The target is lipopolysaccharide export system protein LptA.

Target sequence: MKSLLYSALFALAVPLSALAQNSQAPVEVEADRLDLDQRAGTAVYTGNVDIRQGGMQLRGERVEIERNEAGELSRATSTGERAYLRHQAEGQEGPTEGWARRIIYHVAERRVELIDQAELTQQEDTFTGGRLEYFIDREVIQARSDVDGSETQRIRMTLQPEQ

Starting minibinder: GVIIWATKDKITVEVKKGDKKVTIEYPLNDEPMTLEVIIDDDDDDDEDVDITLYDDDGVIESQKIKLSSSQ

Predicted complex (target, then binder):
Amino acid sequence: MKSLLYSALFALAVPLSALAQNSQAPVEVEADRLDLDQRAGTAVYTGNVDIRQGGMQLRGERVEIERNEAGELSRATSTGERAYLRHQAEGQEGPTEGWARRIIYHVAERRVELIDQAELTQQEDTFTGGRLEYFIDREVIQARSDVDGSETQRIRMTLQPEQ
Amino acid sequence: GVIIWATKDKITVEVKKGDKKVTIEYPLNDEPMTLEVIIDDDDDDDEDVDITLYDDDGVIESQKIKLSSSQ
Repeated sequence: MKSLLYSALFALAVPLSALAQNSQAPVEVEADRLDLDQRAGTAVYTGNVDIRQGGMQLRGERVEIERNEAGELSRATSTGERAYLRHQAEGQEGPTEGWARRIIYHVAERRVELIDQAELTQQEDTFTGGRLEYFIDREVIQARSDVDGSETQRIRMTLQPEQ
Repeated sequence: GVIIWATKDKITVEVKKGDKKVTIEYPLNDEPMTLEVIIDDDDDDDEDVDITLYDDDGVIESQKIKLSSSQ
């Protein structure tokens, strides 16, 4: 049996430049395969993908990464059955975790979209729906109806009282 | 469409269709609470939304909201 799988390489950890003018935490990637489109400025990772940047982690079967003109991560789109998100903010007692068939991290906006069979958990609170948004800087999770308009949608939130 | 979010004191539901908007707020209490919202968009000119709020003791509130853009 012939395998054409090309494992993507190691995480690129670049912590050295504490004085860098456009500092952003290094992006570390593990995957089975990487396809680059240098003209488009995109990278597509496939196969057991695990991407980490600072306190953010994305996993999926496929992750597409876009970079801005400064070479910084601008958007990451993870897909799978389901894709996974974990974010640990400084000062929070526990992580925010999420699952959806598609997860889109908009880095500059510090916003995450979870689309299709979406679930989020945050400190024992749970959220489910067809589309959830997580605003990293604001303690806000929003559930939105799917704008496709073709099916009944169910949104559920279970919220715990403050201790 | 429907947008739902929570703060430490309340859950807010916003239902919009065309230029019509309804906003509903549910105060949180000392027990775990679940909000379930079912959106039935079988007809493109209507927004039918069923809202149920409950805790361990049962249903606290149940509402139906219908907004029509054809009015």

Nothing here has been measured: the structures and all effects on binding are computed predictions.

Q: The starting binder serves as the working design. Its E36, on strand 4, rests against target R154 and forms a salt bridge with target R156. What does E36→Y do?

A: Predicted binding is greatly reduced. The tyrosine lies against both arginines and hydrogen bonds to R154, but the salt bridge is gone, and binder I39 loses its side-chain contact with target Q153. A neutral ring probably cannot replace a negative charge beside these positive residues. E36 stays.

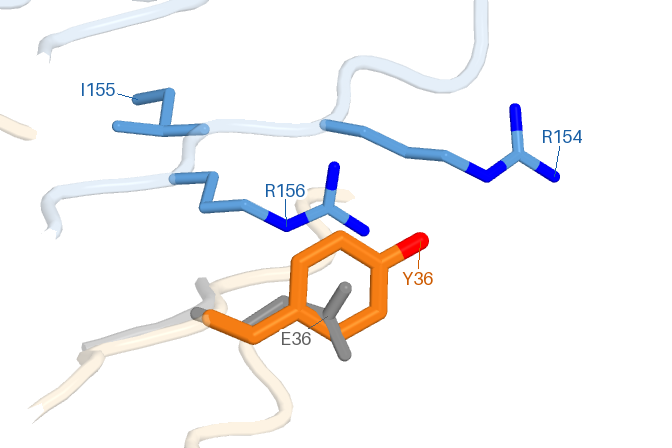
E36→Y beside target R154, I155 and R156, with the old side chain in gray, the new one in orange and target residues in blue. Throughout, dashed lines are the polar contacts of just the one model drawn; the text follows the consensus of the predictions, so the two can differ.

Q: E36→M replaces the same salt-bridging glutamate with a flexible, nonpolar side chain. How does it fare?

A: The variant is a far poorer predicted binder. It cannot be placed reliably on the target, so its contacts are unknown, but the missing charge is again a likely cause.

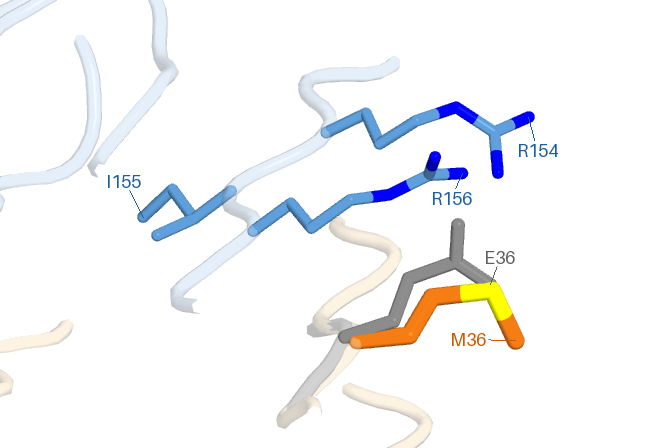
E36→M, laid onto the earlier design's pose, near target R154, I155 and R156.

Q: Binder L28 sits in a loop and leans on target L159. What follows from swapping in its isomer, L28→I?

A: Predicted binding falls sharply. I28 still meets L159, so the contacts do not explain the loss. Isoleucine branches closer to the backbone, which may suit this loop less well.

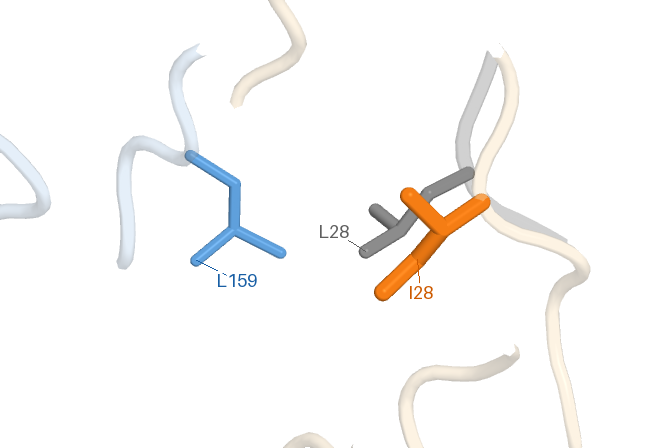
L28→I next to target L159.

Q: Binder P32, in the loop just before strand 4, lies against target Q160 and P161. What is the effect of P32→S?

A: Predicted binding is improved, and S32 enters the working design. The serine trades the proline's packing for a hydrogen bond to Q160. A small polar residue plausibly makes a better partner for the glutamine, though a freer backbone could also contribute.

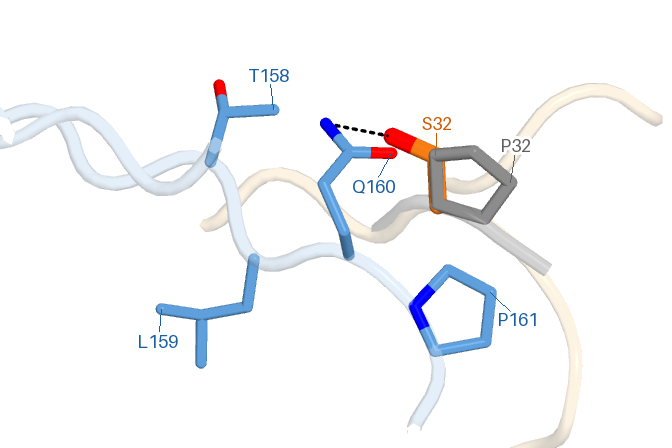
P32→S alongside target T158, L159, Q160 and P161.

Q: On binder strand 2, I11 touches target L159. How does I11→L compare?

A: It gives a much poorer predicted binder. The leucine keeps L159 and also reaches target M157, so no lost contact accounts for the result. Its different shape may disturb the binder's own packing.

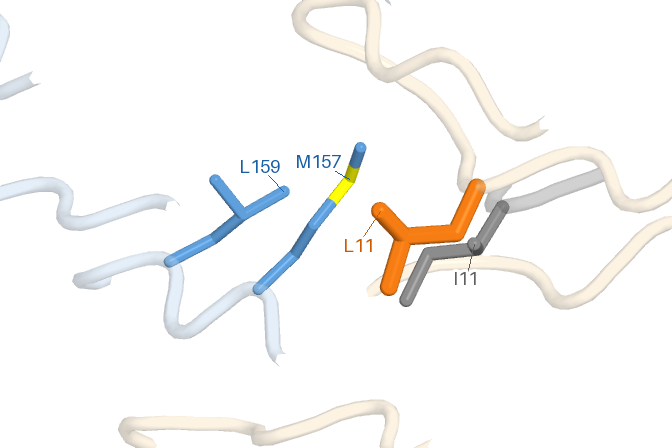
I11→L with target M157 and L159.

Q: Binder loop residue E31 only grazes target L159 and P161. What happens with E31→I?

A: Predicted binding is heavily reduced. The isoleucine brushes the same residues just as lightly, leaving no explanation in the contacts. Perhaps the loop prefers a polar side chain where there is little opportunity to bury a hydrophobic one.

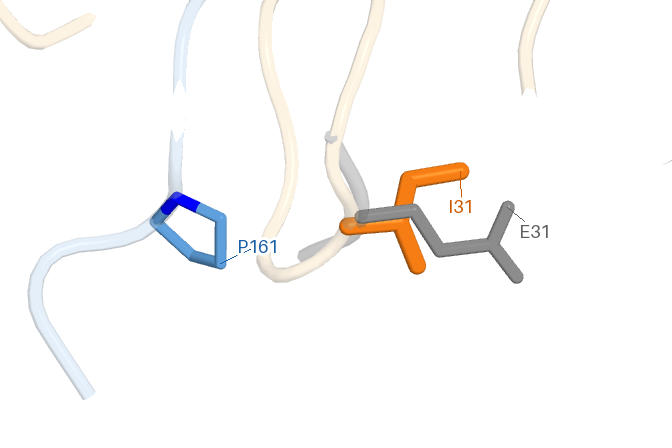
E31→I near target P161.

Q: Binder I4, on strand 1, pairs its backbone with target A143 and touches I155 and M157. Binder I39, on strand 4, pairs with target Q153 and rests against S145, Q153 and I155, while binder loop residue D41 skims target V147, G149 and S150. What does I4→M/I39→V/D41→E do?

A: Predicted binding is reduced. M4 adds packing against A143, V39 keeps its backbone bond but packs only against S145, and E41 just brushes target E151. The shorter reach of valine may be the cost, although this trial cannot separate the swaps.

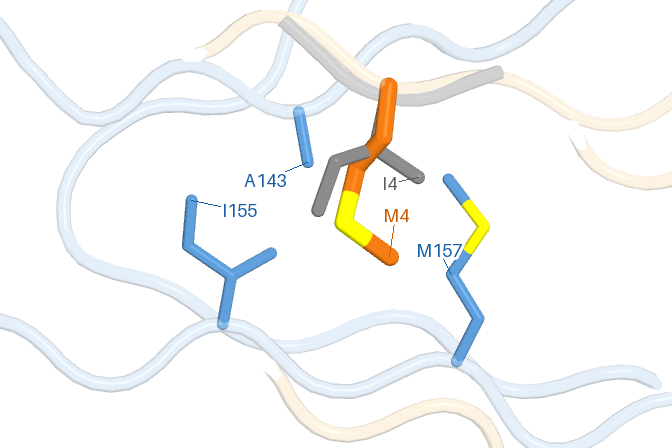
I4→M among target A143, I155 and M157.

Q: In the working design, binder E36 now forms salt bridges with target R154 and R156. What comes of E36→L?

A: This is a poorer predicted binder. Leucine lies against both arginines without pairing with their charges. Binder T34 gains packing against target T158, but binder I38 and I39 lose touch with target R154 and I155, respectively. Tyrosine, methionine and leucine all fall short here, which suggests that the negative charge matters.

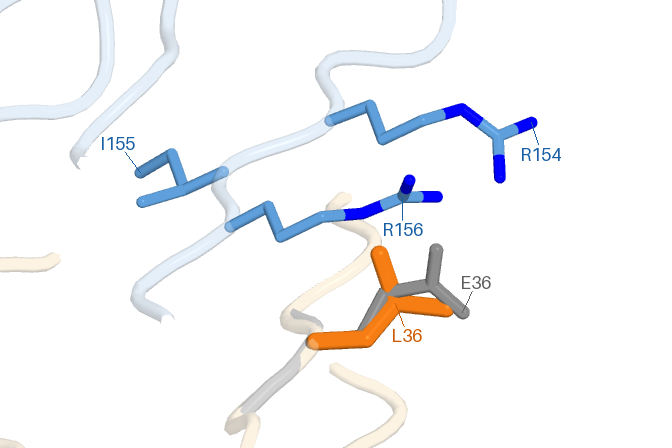
E36→L beside target R154, I155 and R156.

Q: Binder strand residues I3 and I38 rest against target R144 and R154, respectively, and binder loop residue K8 grazes target E162. How does I3→M/K8→R/I38→R turn out?

A: Predicted binding is greatly reduced, and no dependable bound arrangement emerges. Repulsion between the new R38 and target R154 is plausible, but either of the other swaps could be responsible.

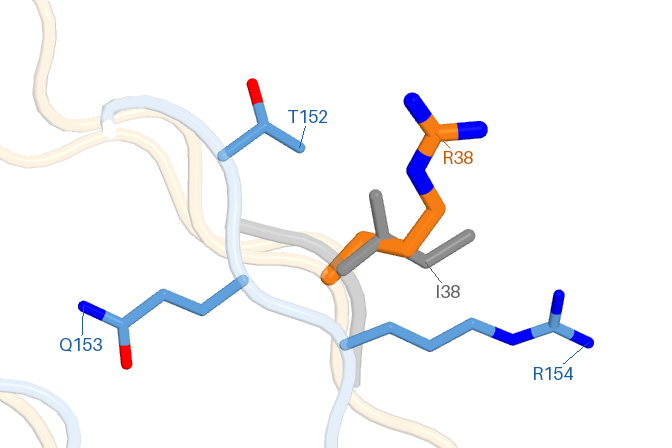
I38→R near target T152, Q153 and R154.

Q: Binder I3 touches target R144, binder I4 sits against target I155 and M157, and binder D40, on strand 4, skims target T152. What is the result of I3→Y/I4→L/D40→N?

A: The result is a far poorer predicted binder. Y3 keeps R144 and adds target Q142. L4 retains the backbone bond to target A143 and touches A143 and I155, but loses M157, while N40 has no lasting contact. Losing the hydrophobic contact with M157 may matter, though no swap is isolated.

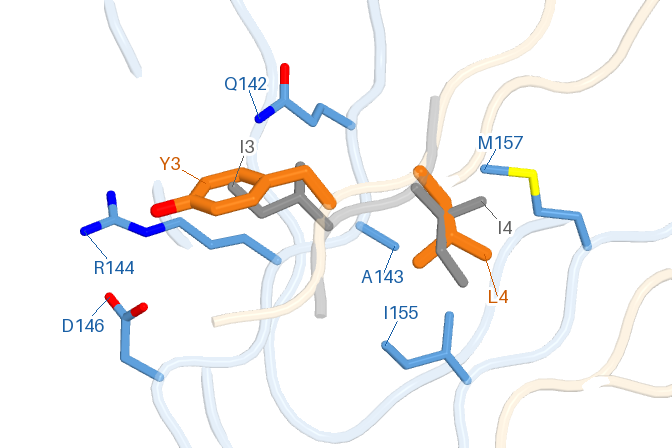
I3→Y/I4→L with target Q142, A143, R144, I155 and M157.

Q: On binder strand 4, L35 pairs its backbone with target M157, and I38 leans on target R154. Binder loop residue D30 lightly brushes target P161. What does D30→N/L35→F/I38→V do?

A: Predicted binding drops steeply. The binder's placement is too uncertain to read new contacts from it. A bulky phenylalanine might crowd the paired strands, but that is a guess when three positions change together.

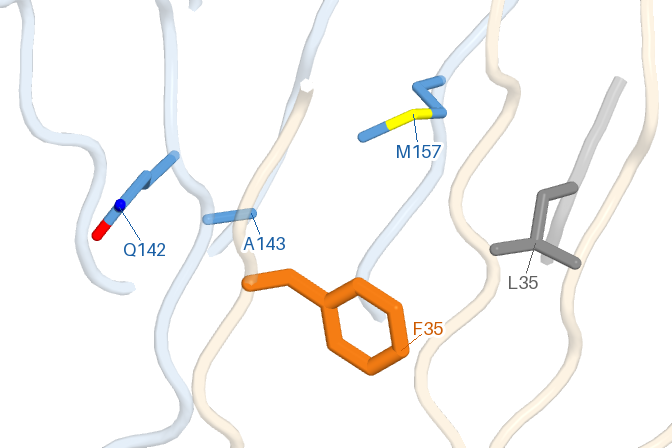
L35→F, laid onto the earlier design's pose, near target Q142, A143 and M157.

Q: Binder I4, L35 and I39 make backbone hydrogen bonds to target A143, M157 and Q153, respectively, and both isoleucines touch target I155. How does I4→L/L35→K/I39→R fare?

A: It is a much poorer predicted binder, with no trustworthy model of the complex. Placing positive charges near hydrophobic target residues, along a strand that already carries arginines, is probably costly. The share of each swap is unknown.

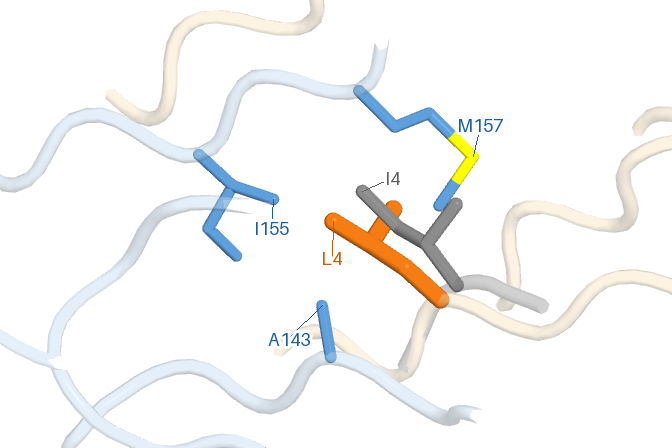
I4→L, laid onto the earlier design's pose, among target A143, I155 and M157.

Q: Binder D42 lies in a loop and makes no persistent contact with the target. What follows from D42→S?

A: Predicted binding is essentially unchanged, and the working design keeps D42. The serine only grazes target G149 and S150, probably too lightly to matter.

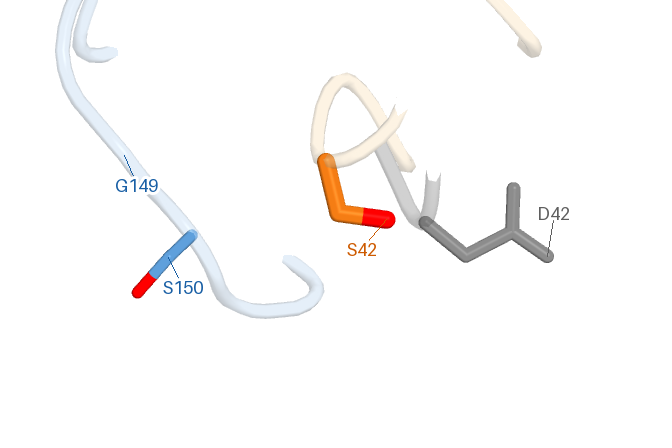
D42→S near target G149 and S150.

Q: Binder L28 touches target L159, binder M33 on strand 4 pairs with that leucine's backbone, and binder D41 skims target V147, G149 and S150. What happens with L28→M/M33→L/D41→N?

A: Predicted binding is sharply reduced. M28 and L33 preserve the L159 contacts, N41 still brushes G149 and S150, and binder K8 settles against target E162. None of this explains the loss. Together with the L28→I trial, it hints that position 28 prefers leucine's shape, but the other swaps cannot be ruled out.

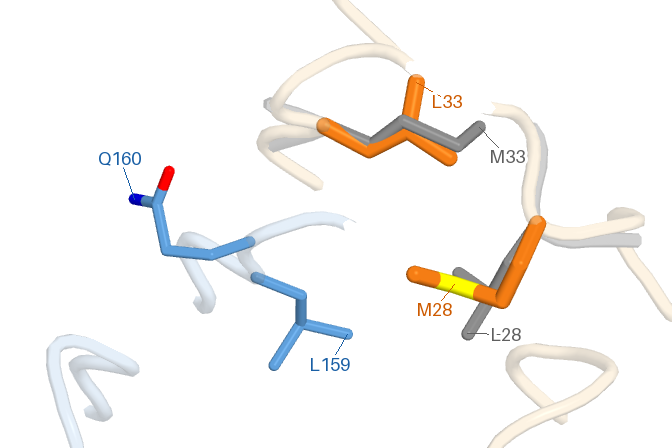
L28→M/M33→L beside target L159 and Q160.

Q: On binder strand 1, I4 sits against target I155 and M157, and W5 lies on target Q142. Binder M33 pairs with the backbone of target L159. What is the effect of I4→V/W5→T/M33→L?

A: The variant is a better predicted binder, and all three swaps join the working design. V4 and L33 keep their predecessors' contacts, while T5 both touches Q142 and hydrogen bonds to it. Binder A6 loses contact with L159 but gains a backbone hydrogen bond to target I141. Valine and threonine favor extended strands, so they may help the pairing run further, although credit belongs to the set.

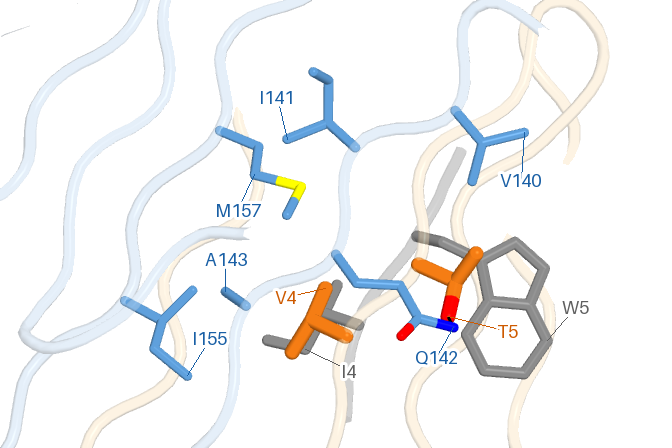
I4→V/W5→T with target V140, I141, Q142, A143, I155 and M157.

Q: Binder loop residue D56 has no regular partner on the target. How does D56→E compare?

A: Predicted binding stays about the same, and D56 is retained. Glutamate finds no partner either, so a slightly longer side chain with the same charge presumably changes little.

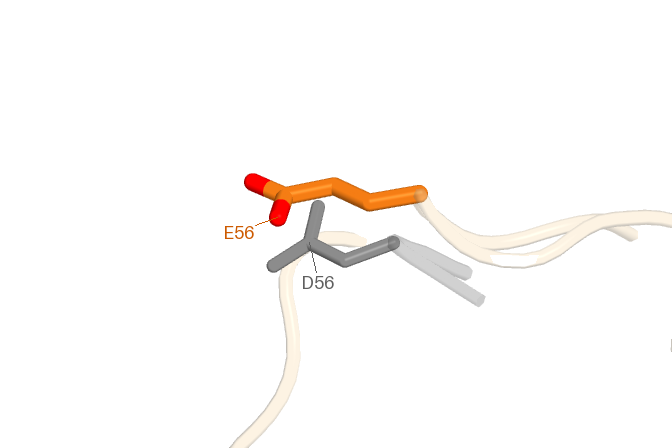
D56→E, with no target residue close enough to be drawn.

Q: Binder V4 touches target I155 and M157, binder A6 pairs with the backbone of target I141, and binder I38 rests against target R154. What does V4→I/A6→L/I38→T do?

A: Predicted binding is reduced, so the swaps are dropped. I4 keeps the same contacts and L6 adds target F127 and L159, but T38 only skims target T152, Q153 and R154. Binder L28 loses L159, and binder E36 shifts its packing from target R154 to R156. L6 may displace L28 while T38 leaves R154 less covered, though the effects cannot be separated.

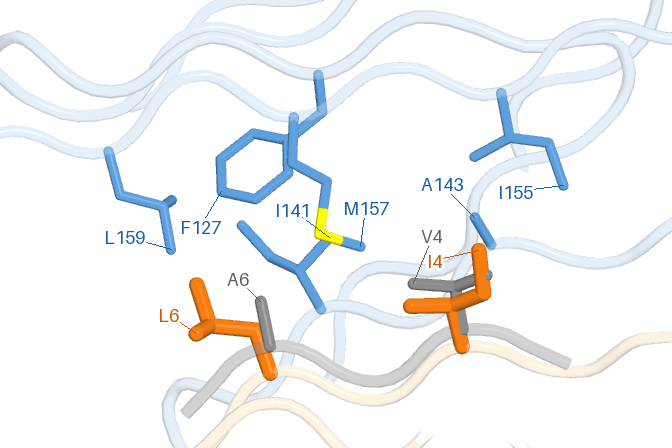
V4→I/A6→L with target F127, I141, A143, I155, M157 and L159.

The best design overall carries I4→V/W5→T/P32→S/M33→L and is a far better predicted binder than the start.

Final sequence: GVIVTATKDKITVEVKKGDKKVTIEYPLNDESLTLEVIIDDDDDDDEDVDITLYDDDGVIESQKIKLSSSQ

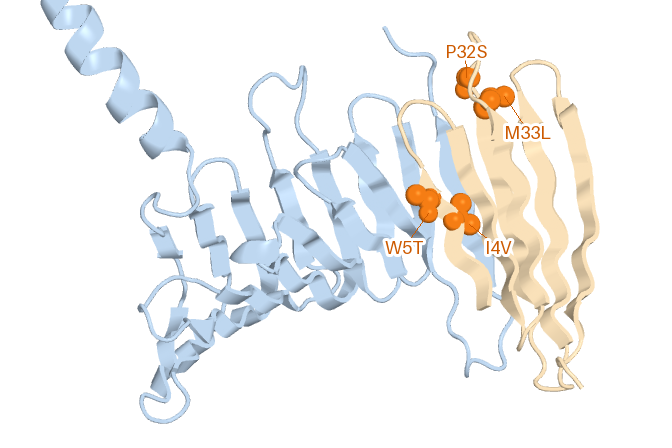
The whole final complex, with the target in pale blue, the binder in pale orange and the side chains that differ from the start as orange spheres.

The predictions favor a binder that pairs its strands with LptA's. Binder V2, V4 and A6 bond to the backbone of target S145, A143 and I141, while binder L33, L35, V37 and I39 do the same with target L159, M157, I155 and Q153.

On that frame, they favor aliphatic side chains of particular shapes: binder V4 against target I155 and M157, binder I11 and L28 against target L159, and binder I39 against target I155. Binder I3 and I38 lie along target R144 and R154. The clearest polar preference is glutamate at binder position 36, facing target R154 and R156. Serine at 32 suits target Q160, and threonine at 5, tested only with other swaps, hydrogen bonds to target Q142. In the final model, binder K8 also forms a salt bridge with target E139.

The predictions argue against neutralizing binder E36, exchanging leucine and isoleucine at 11 or 28, and putting isoleucine at 31. Less certainly, since these swaps come in groups, they discourage positive charges at 35, 38 and 39 and extra bulk at 6 or 35. Added contacts alone do not ensure better predicted binding.